Researcher: What is the target, and where does the binder sit?

Modeller: It is a BrnT family toxin from Actinomycetes. The binder, a 93-residue minibinder, covers several strands and their neighbouring loops. All structures and effects on binding here are computed, not measured.

Researcher: The target sequence is MGYEWAPSLLDKLAGIEAYEVRQVLEEKRPRLPRPAVGGDGVQVLTVWGRTRAGRRLIVVLRPTDNDLDWLIVGAREMTADQAAEYDRWEADRG

The starting binder is NKEKEKLFEELVKIVEDFIEDLKENYGFSIDLDGKELAEFIKEIFRINGSFDIKWLIKMLAFMLYVNIDDDEDEEEVEKLLEKLVKKVKKKLQ

A model of the two together, with the target as the first chain:
Amino acid sequence: MGYEWAPSLLDKLAGIEAYEVRQVLEEKRPRLPRPAVGGDGVQVLTVWGRTRAGRRLIVVLRPTDNDLDWLIVGAREMTADQAAEYDRWEADRG
Amino acid sequence: NKEKEKLFEELVKIVEDFIEDLKENYGFSIDLDGKELAEFIKEIFRINGSFDIKWLIKMLAFMLYVNIDDDEDEEEVEKLLEKLVKKVKKKLQ
């Protein structure tokens, strides 16, 4: 999988570092992909996962023209309710 | 509608055959059961009344990718996924 940054996204990631987003997307910890609709009504693929330090993030992806390449358009911490849902899913895997 | 339901059933079958091929012919394991696969596809259909089939295929490829145990063979898995994507595009165009 290839990942590209949306223009100016890195300037907008409040409290989340680029390396943390890459850790979620590219390292082999459990990743939960979930289709969703963004705030602008556009379909996105969300990826729920942990950084190397255990931080729970949701990374937001959109397609590119390439079959296996993605555009990173957002990242945020999970809310408490989202973290609980993710933790249950993660525990049921193993 | 019956056309979306038929598409759903065809996609599930294609992906299940791909998963079996991975296990039998390439020795890869995948941590994804048929219920999880079906729910993922249903969610794609639910969030969009009108969707691009290429978009659905890309989401499926990503979901498969993150669930394949490929420690040292990531490039081989990507090649297999590219073949799957092309096969599905050709069949459903």

Is replacing binder Asp69 with Glu and Glu82 with Gln bad news for binding?

Modeller: Neither good nor bad, as predicted. Loop residue Glu69 only grazes target Lys28, and binder Asp70 loses its salt bridge there. Gln82, on helix 4, rests against target Leu68 as Glu did.

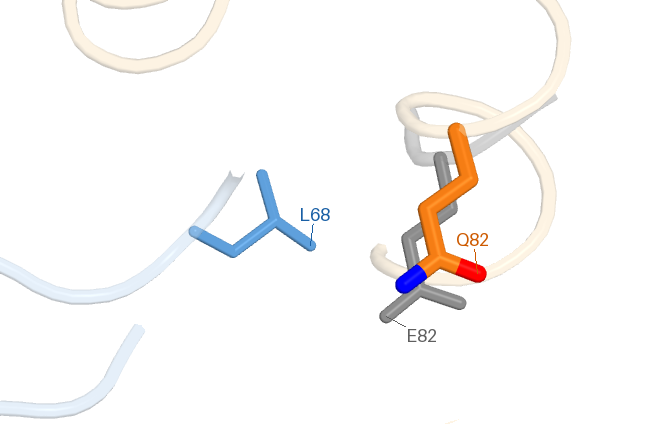
Glu82 to Gln beside target Leu68, with the old side chain gray, the new orange and the target blue. Only one of the repeated predictions is pictured each time, with dashes for its possible hydrogen bonds; the description keeps to bonds found in a majority of the models.

Researcher: Does the binder bind better with Val66 to Phe?

Modeller: No, it is predicted to be far worse. Val66, on helix 3, lies against target Arg31 and Pro33. Phe also reaches target Val47, but the ring may be too bulky here.

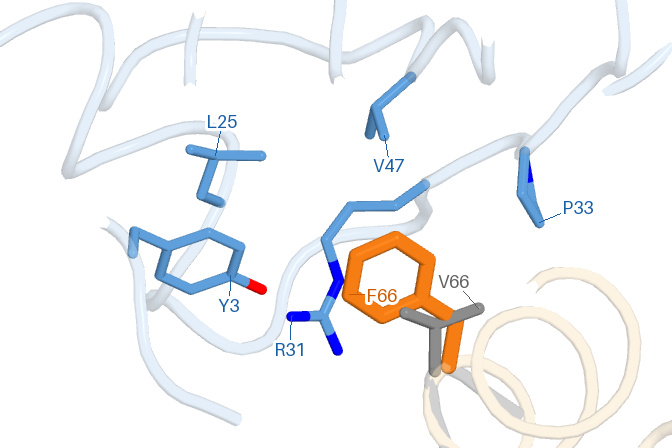
Val66 to Phe near target Arg31, Pro33 and Val47.

Researcher: Estimate what Asn48 to Ala does.

Modeller: It likely maintains predicted binding. This loop residue gives up packing against target Gln43 but still hydrogen-bonds to it through the backbone, so the amide seems dispensable.

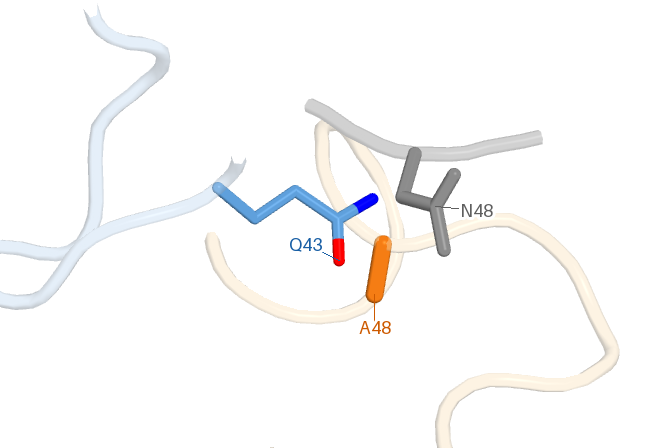
Asn48 to Ala beside target Gln43.

Researcher: Comment on Ser50 to Phe with Asp70 to Glu.

Modeller: The pair disfavours modelled binding. Both sit in loops: position 50 loses its faint touch on target Gln43, and position 70 its salt bridge to target Lys28. Either replacement could be responsible.

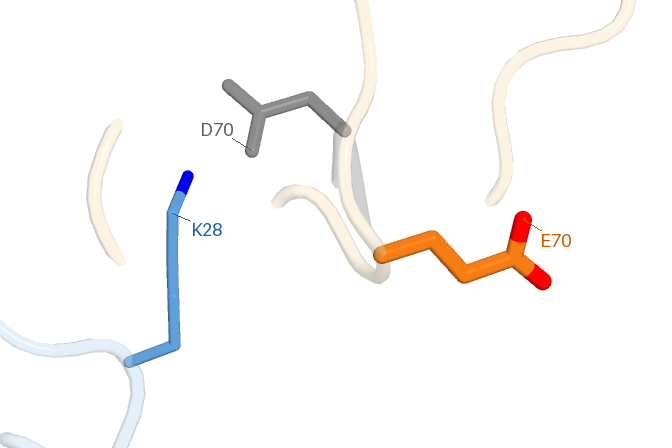
Asp70 to Glu near target Lys28.

Researcher: Is Asp70 to Ile bad news?

Modeller: The prediction is neutral. A backbone hydrogen bond to target Lys28 replaces the salt bridge, suggesting that this charge is not essential.

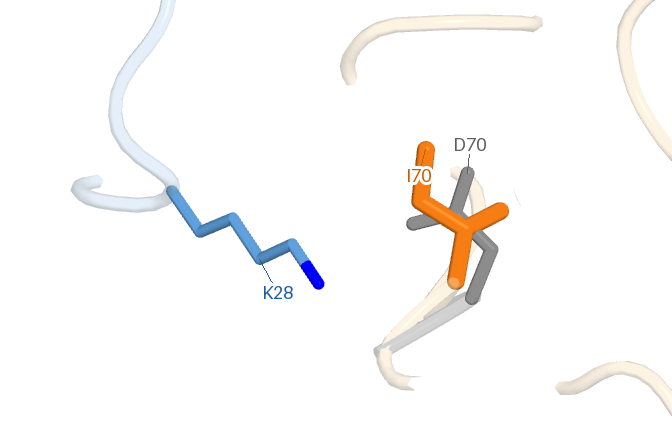
Asp70 to Ile near target Lys28.

Researcher: Is binding better with Ile47 to Val and Glu78 to Asp?

Modeller: No, the prediction is about the same. On helix 2, Val47 keeps target Pro35, Ala36 and Val37 but loses Gln43. On helix 4, Asp78 still hydrogen-bonds to the backbone of target Met1 and touches Leu68.

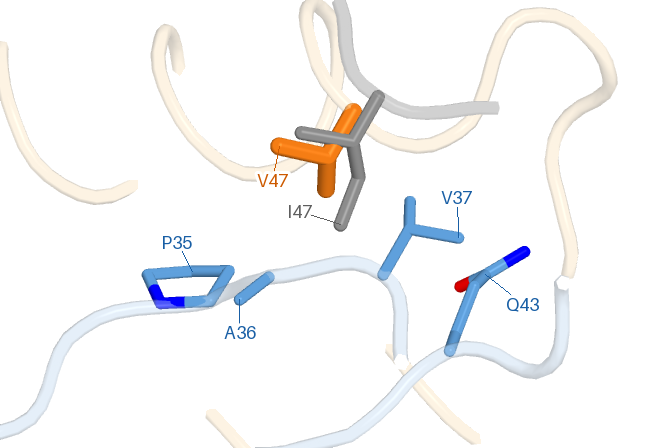
Ile47 to Val by target Pro35, Ala36, Val37 and Gln43.

Researcher: Estimate the effect of Leu64 to Val with Tyr65 to Met.

Modeller: They likely improve predicted binding, making this variant the best design so far. Both are on helix 3. Position 64 has no steady target contact before or after, while Met65 takes over Tyr's packing on target Met1. Binder Phe40 gains target Arg34, and binder Asn48 lets go of Gln43. Flexible Met may fit more easily, but neither replacement can be credited alone.

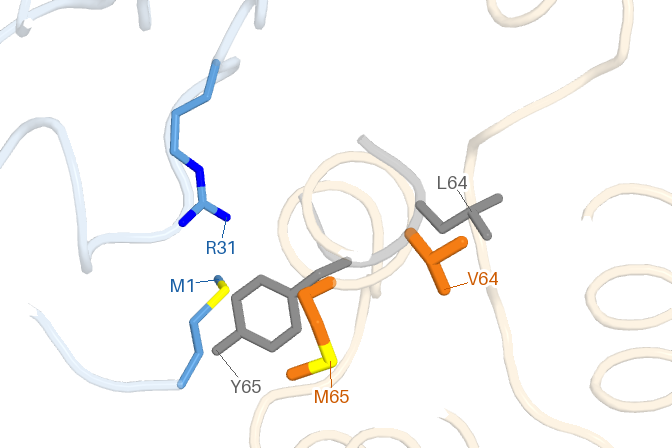
Tyr65 to Met and Leu64 to Val, with target Met1 and Arg31.

Researcher: Building on that, comment on Val66 to Phe with Glu82 to Gln.

Modeller: They disfavour predicted binding. Gln82 keeps target Leu68. Phe66 extends beyond target Arg31 to Met1, Pro33 and Val47, while binder Phe62 loses Val47, so the rings may compete for space.

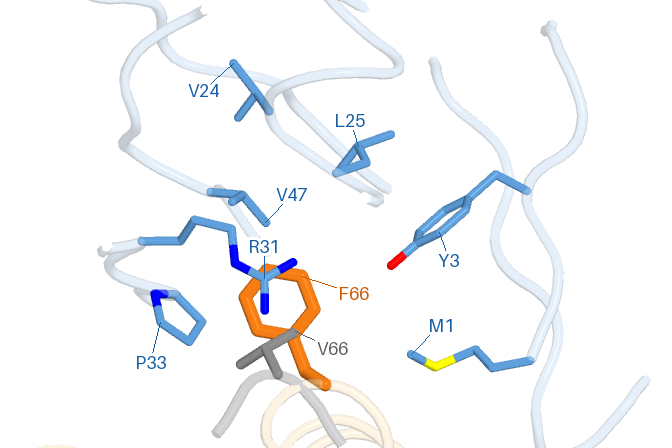
Val66 to Phe among target Met1, Arg31, Pro33 and Val47.

Researcher: Is Val85 to Ile bad news?

Modeller: Neither good nor bad in the model. Both lean on target Asp67 from helix 4, and the extra carbon finds no new partner.

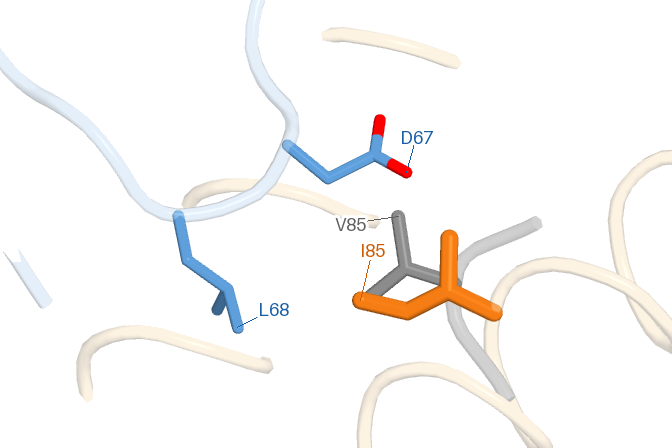
Val85 to Ile near target Asp67 and Leu68.

Researcher: Does Phe62 to Val bind better?

Modeller: No, the prediction is far worse. From helix 3, Phe62 contacts target Met1, Tyr3, Pro33, Leu45, Val47, Leu61 and Trp70. Val cannot reach Tyr3, Val47 or Leu61, probably leaving this hydrophobic pocket underfilled.

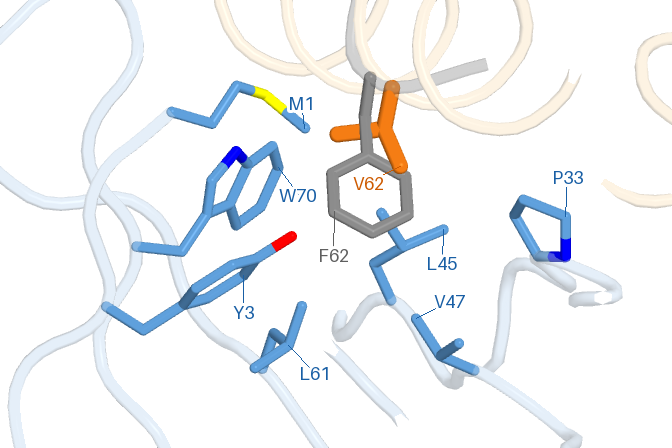
Phe62 to Val facing target Tyr3, Val47, Leu61 and Trp70.

Researcher: Estimate what Lys58 to Gln does.

Modeller: It likely improves predicted binding and becomes the best design so far. This helix 3 residue keeps its packing on target Asp67 and Trp70, loses Pro63, and hydrogen-bonds to the backbone of Thr64 and Asp67 instead of Thr64 and Asn66. Binder Met59 gains target Val44 and Trp70. A shorter, neutral amide may settle against this loop more easily than a charged amine.

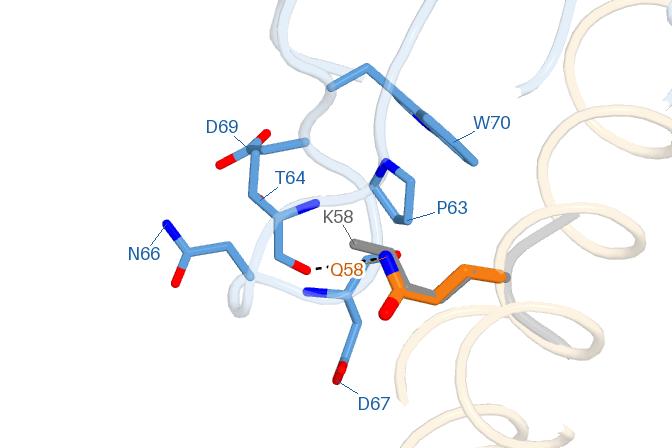
Lys58 to Gln near target Thr64, Asn66, Asp67 and Trp70.

Researcher: With Gln58 carried forward, comment on Phe62 to Val.

Modeller: It disfavours modelled binding. Target Tyr3, Val47 and Leu61 are again out of reach, and binder Gln58 loses its bond to target Thr64.

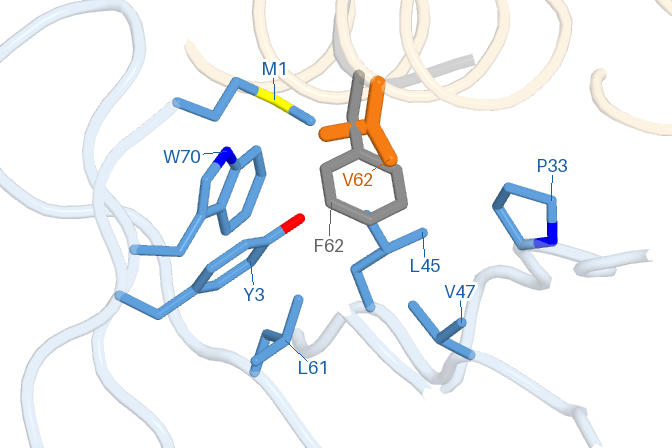
Phe62 to Val near target Tyr3, Val47 and Leu61.

Researcher: Is Ser50 to Leu with Phe62 to Val bad news?

Modeller: Yes, predicted binding is worse. Val62 loses the same pocket contacts, and Leu50 merely brushes target Gln43, where Ser made a backbone hydrogen bond. Val62 alone is already harmful, so Leu50's share is unclear.

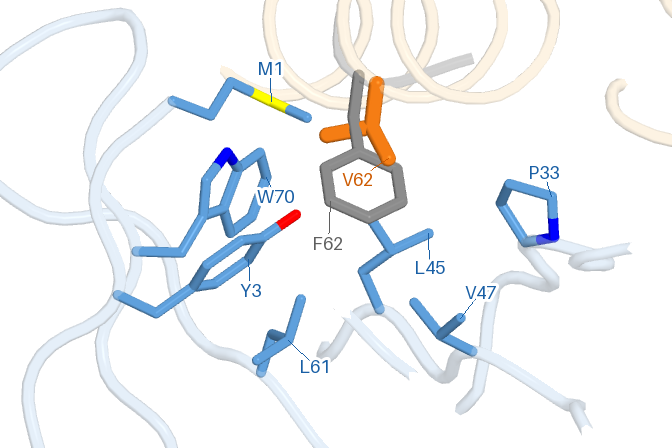
Phe62 to Val amid target Tyr3, Leu45, Val47 and Leu61.

Researcher: Is binding better with Lys54 to Arg and Val66 to Phe?

Modeller: No, it is computed to be far worse. Position 54, on helix 3, has no lasting target contact either way. Phe66 adds target Pro33 and Val47, while binder Met59 loses Val44 and Trp70. The ring, harmful alone earlier, may be displacing the helix.

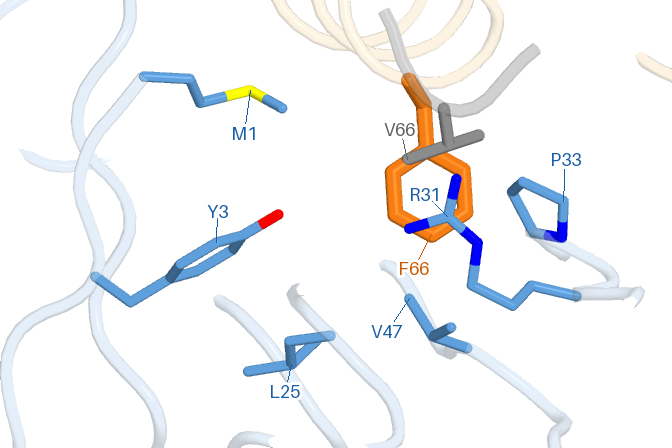
Val66 to Phe beside target Arg31, Pro33 and Val47.

Researcher: Estimate the effect of Glu82 to Gln alone.

Modeller: It likely maintains predicted binding. Gln removes a negative charge near target Asp67 and keeps the Leu68 contact, so that repulsion appears to cost little.

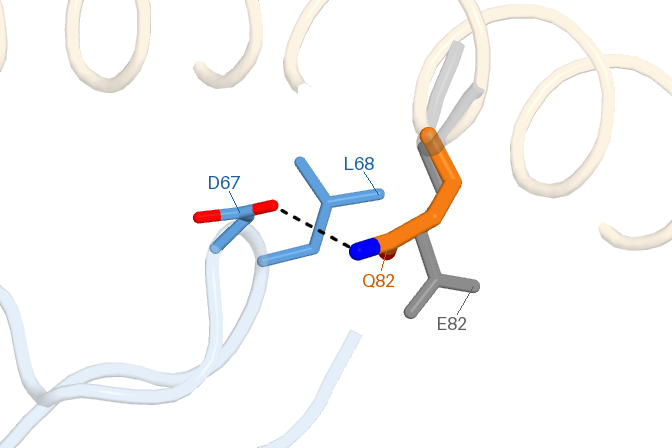
Glu82 to Gln near target Asp67 and Leu68.

Researcher: Comment on Trp55 to Leu with Glu82 to Gln.

Modeller: They neither favour nor disfavour modelled binding. On helix 3, Trp55 touches target Pro63, and Leu adds Gln43 and Trp70. Gln82 keeps Leu68. Binder Gln58 and Met59 lose some contacts, perhaps offsetting the gains.

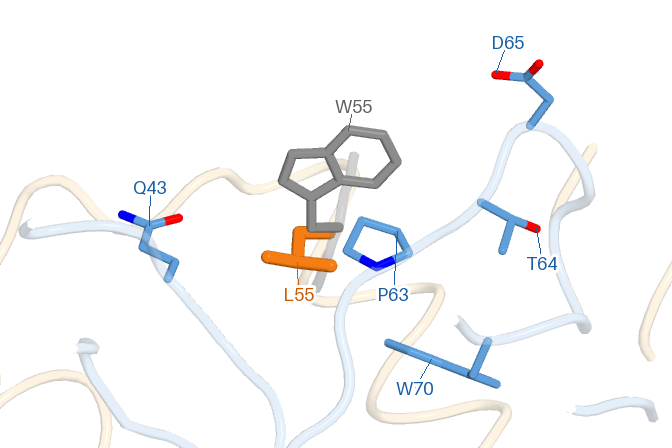
Trp55 to Leu by target Gln43, Pro63 and Trp70.

Researcher: Is Ile47 to Val alone bad news?

Modeller: Yes, the prediction is worse. Val keeps target Pro35 and Ala36 but loses Val37. It retained Val37 in the earlier, neutral variant, so that reach may be what matters.

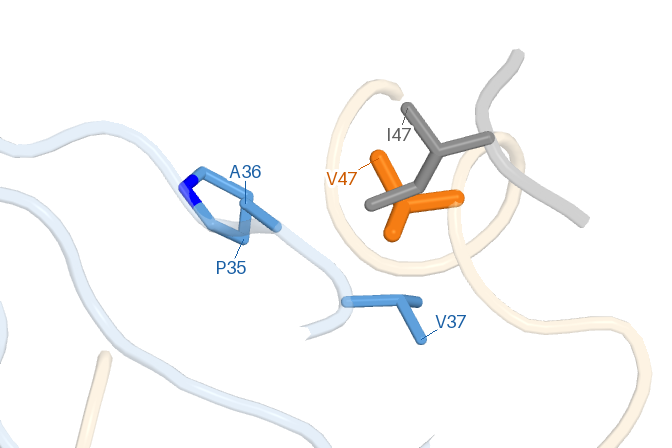
Ile47 to Val beside target Pro35, Ala36 and Val37.

Researcher: Does Asp70 to Glu alone bind better?

Modeller: No, far worse in the model. Asp70 has no steady contact in this design, whereas Glu lies against target Lys28. Binder Val66 loses its backbone bond to target Arg31, and binder Met59 loses Val44 and Trp70. The helix may shift, though the contacts hardly explain so large a drop.

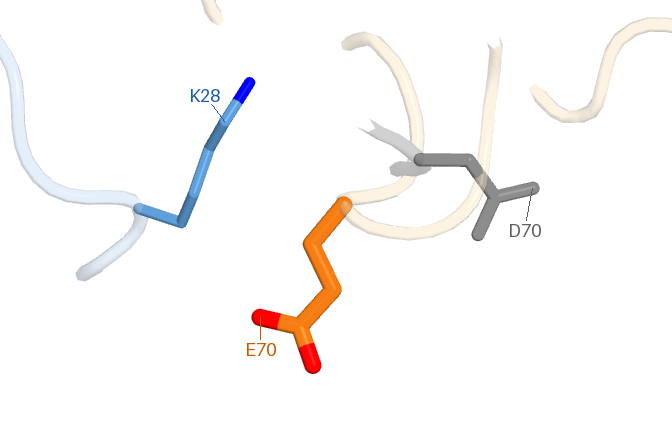
Asp70 to Glu beside target Lys28.

Researcher: Which design is best overall?

Modeller: The one carrying Lys58 to Gln, Leu64 to Val and Tyr65 to Met. It is predicted to bind far better than the start, with a confidently modelled interface.

Its sequence is NKEKEKLFEELVKIVEDFIEDLKENYGFSIDLDGKELAEFIKEIFRINGSFDIKWLIQMLAFMVMVNIDDDEDEEEVEKLLEKLVKKVKKKLQ

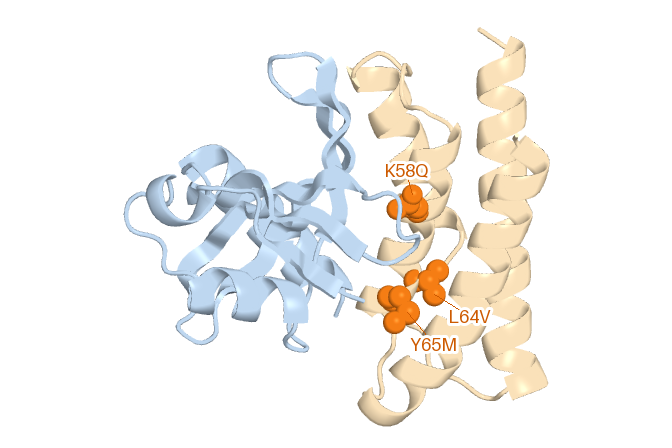
The final complex, with the target pale blue, the binder pale orange and the changed side chains as orange spheres.

Researcher: What does this target want from a binder?

Modeller: The predictions favour a hydrophobic centre: a large ring at binder position 62 filling the pocket around target Tyr3, Val47 and Leu61, and Ile47 reaching target Val37, with binder Phe40 and Met59 packing nearby. They favour neutral Gln58 against the target's loop backbone, compact Val66, and Met65 paired with Val64.

Acidic binder residues form salt bridges with target Lys28, Arg34 and Arg93, while binder positions 48, 55, 82 and 85 tolerate the replacements tried. The predictions argue against shrinking Phe62, shortening Ile47 in the final design, putting Phe at 66, or lengthening Asp70 to Glu.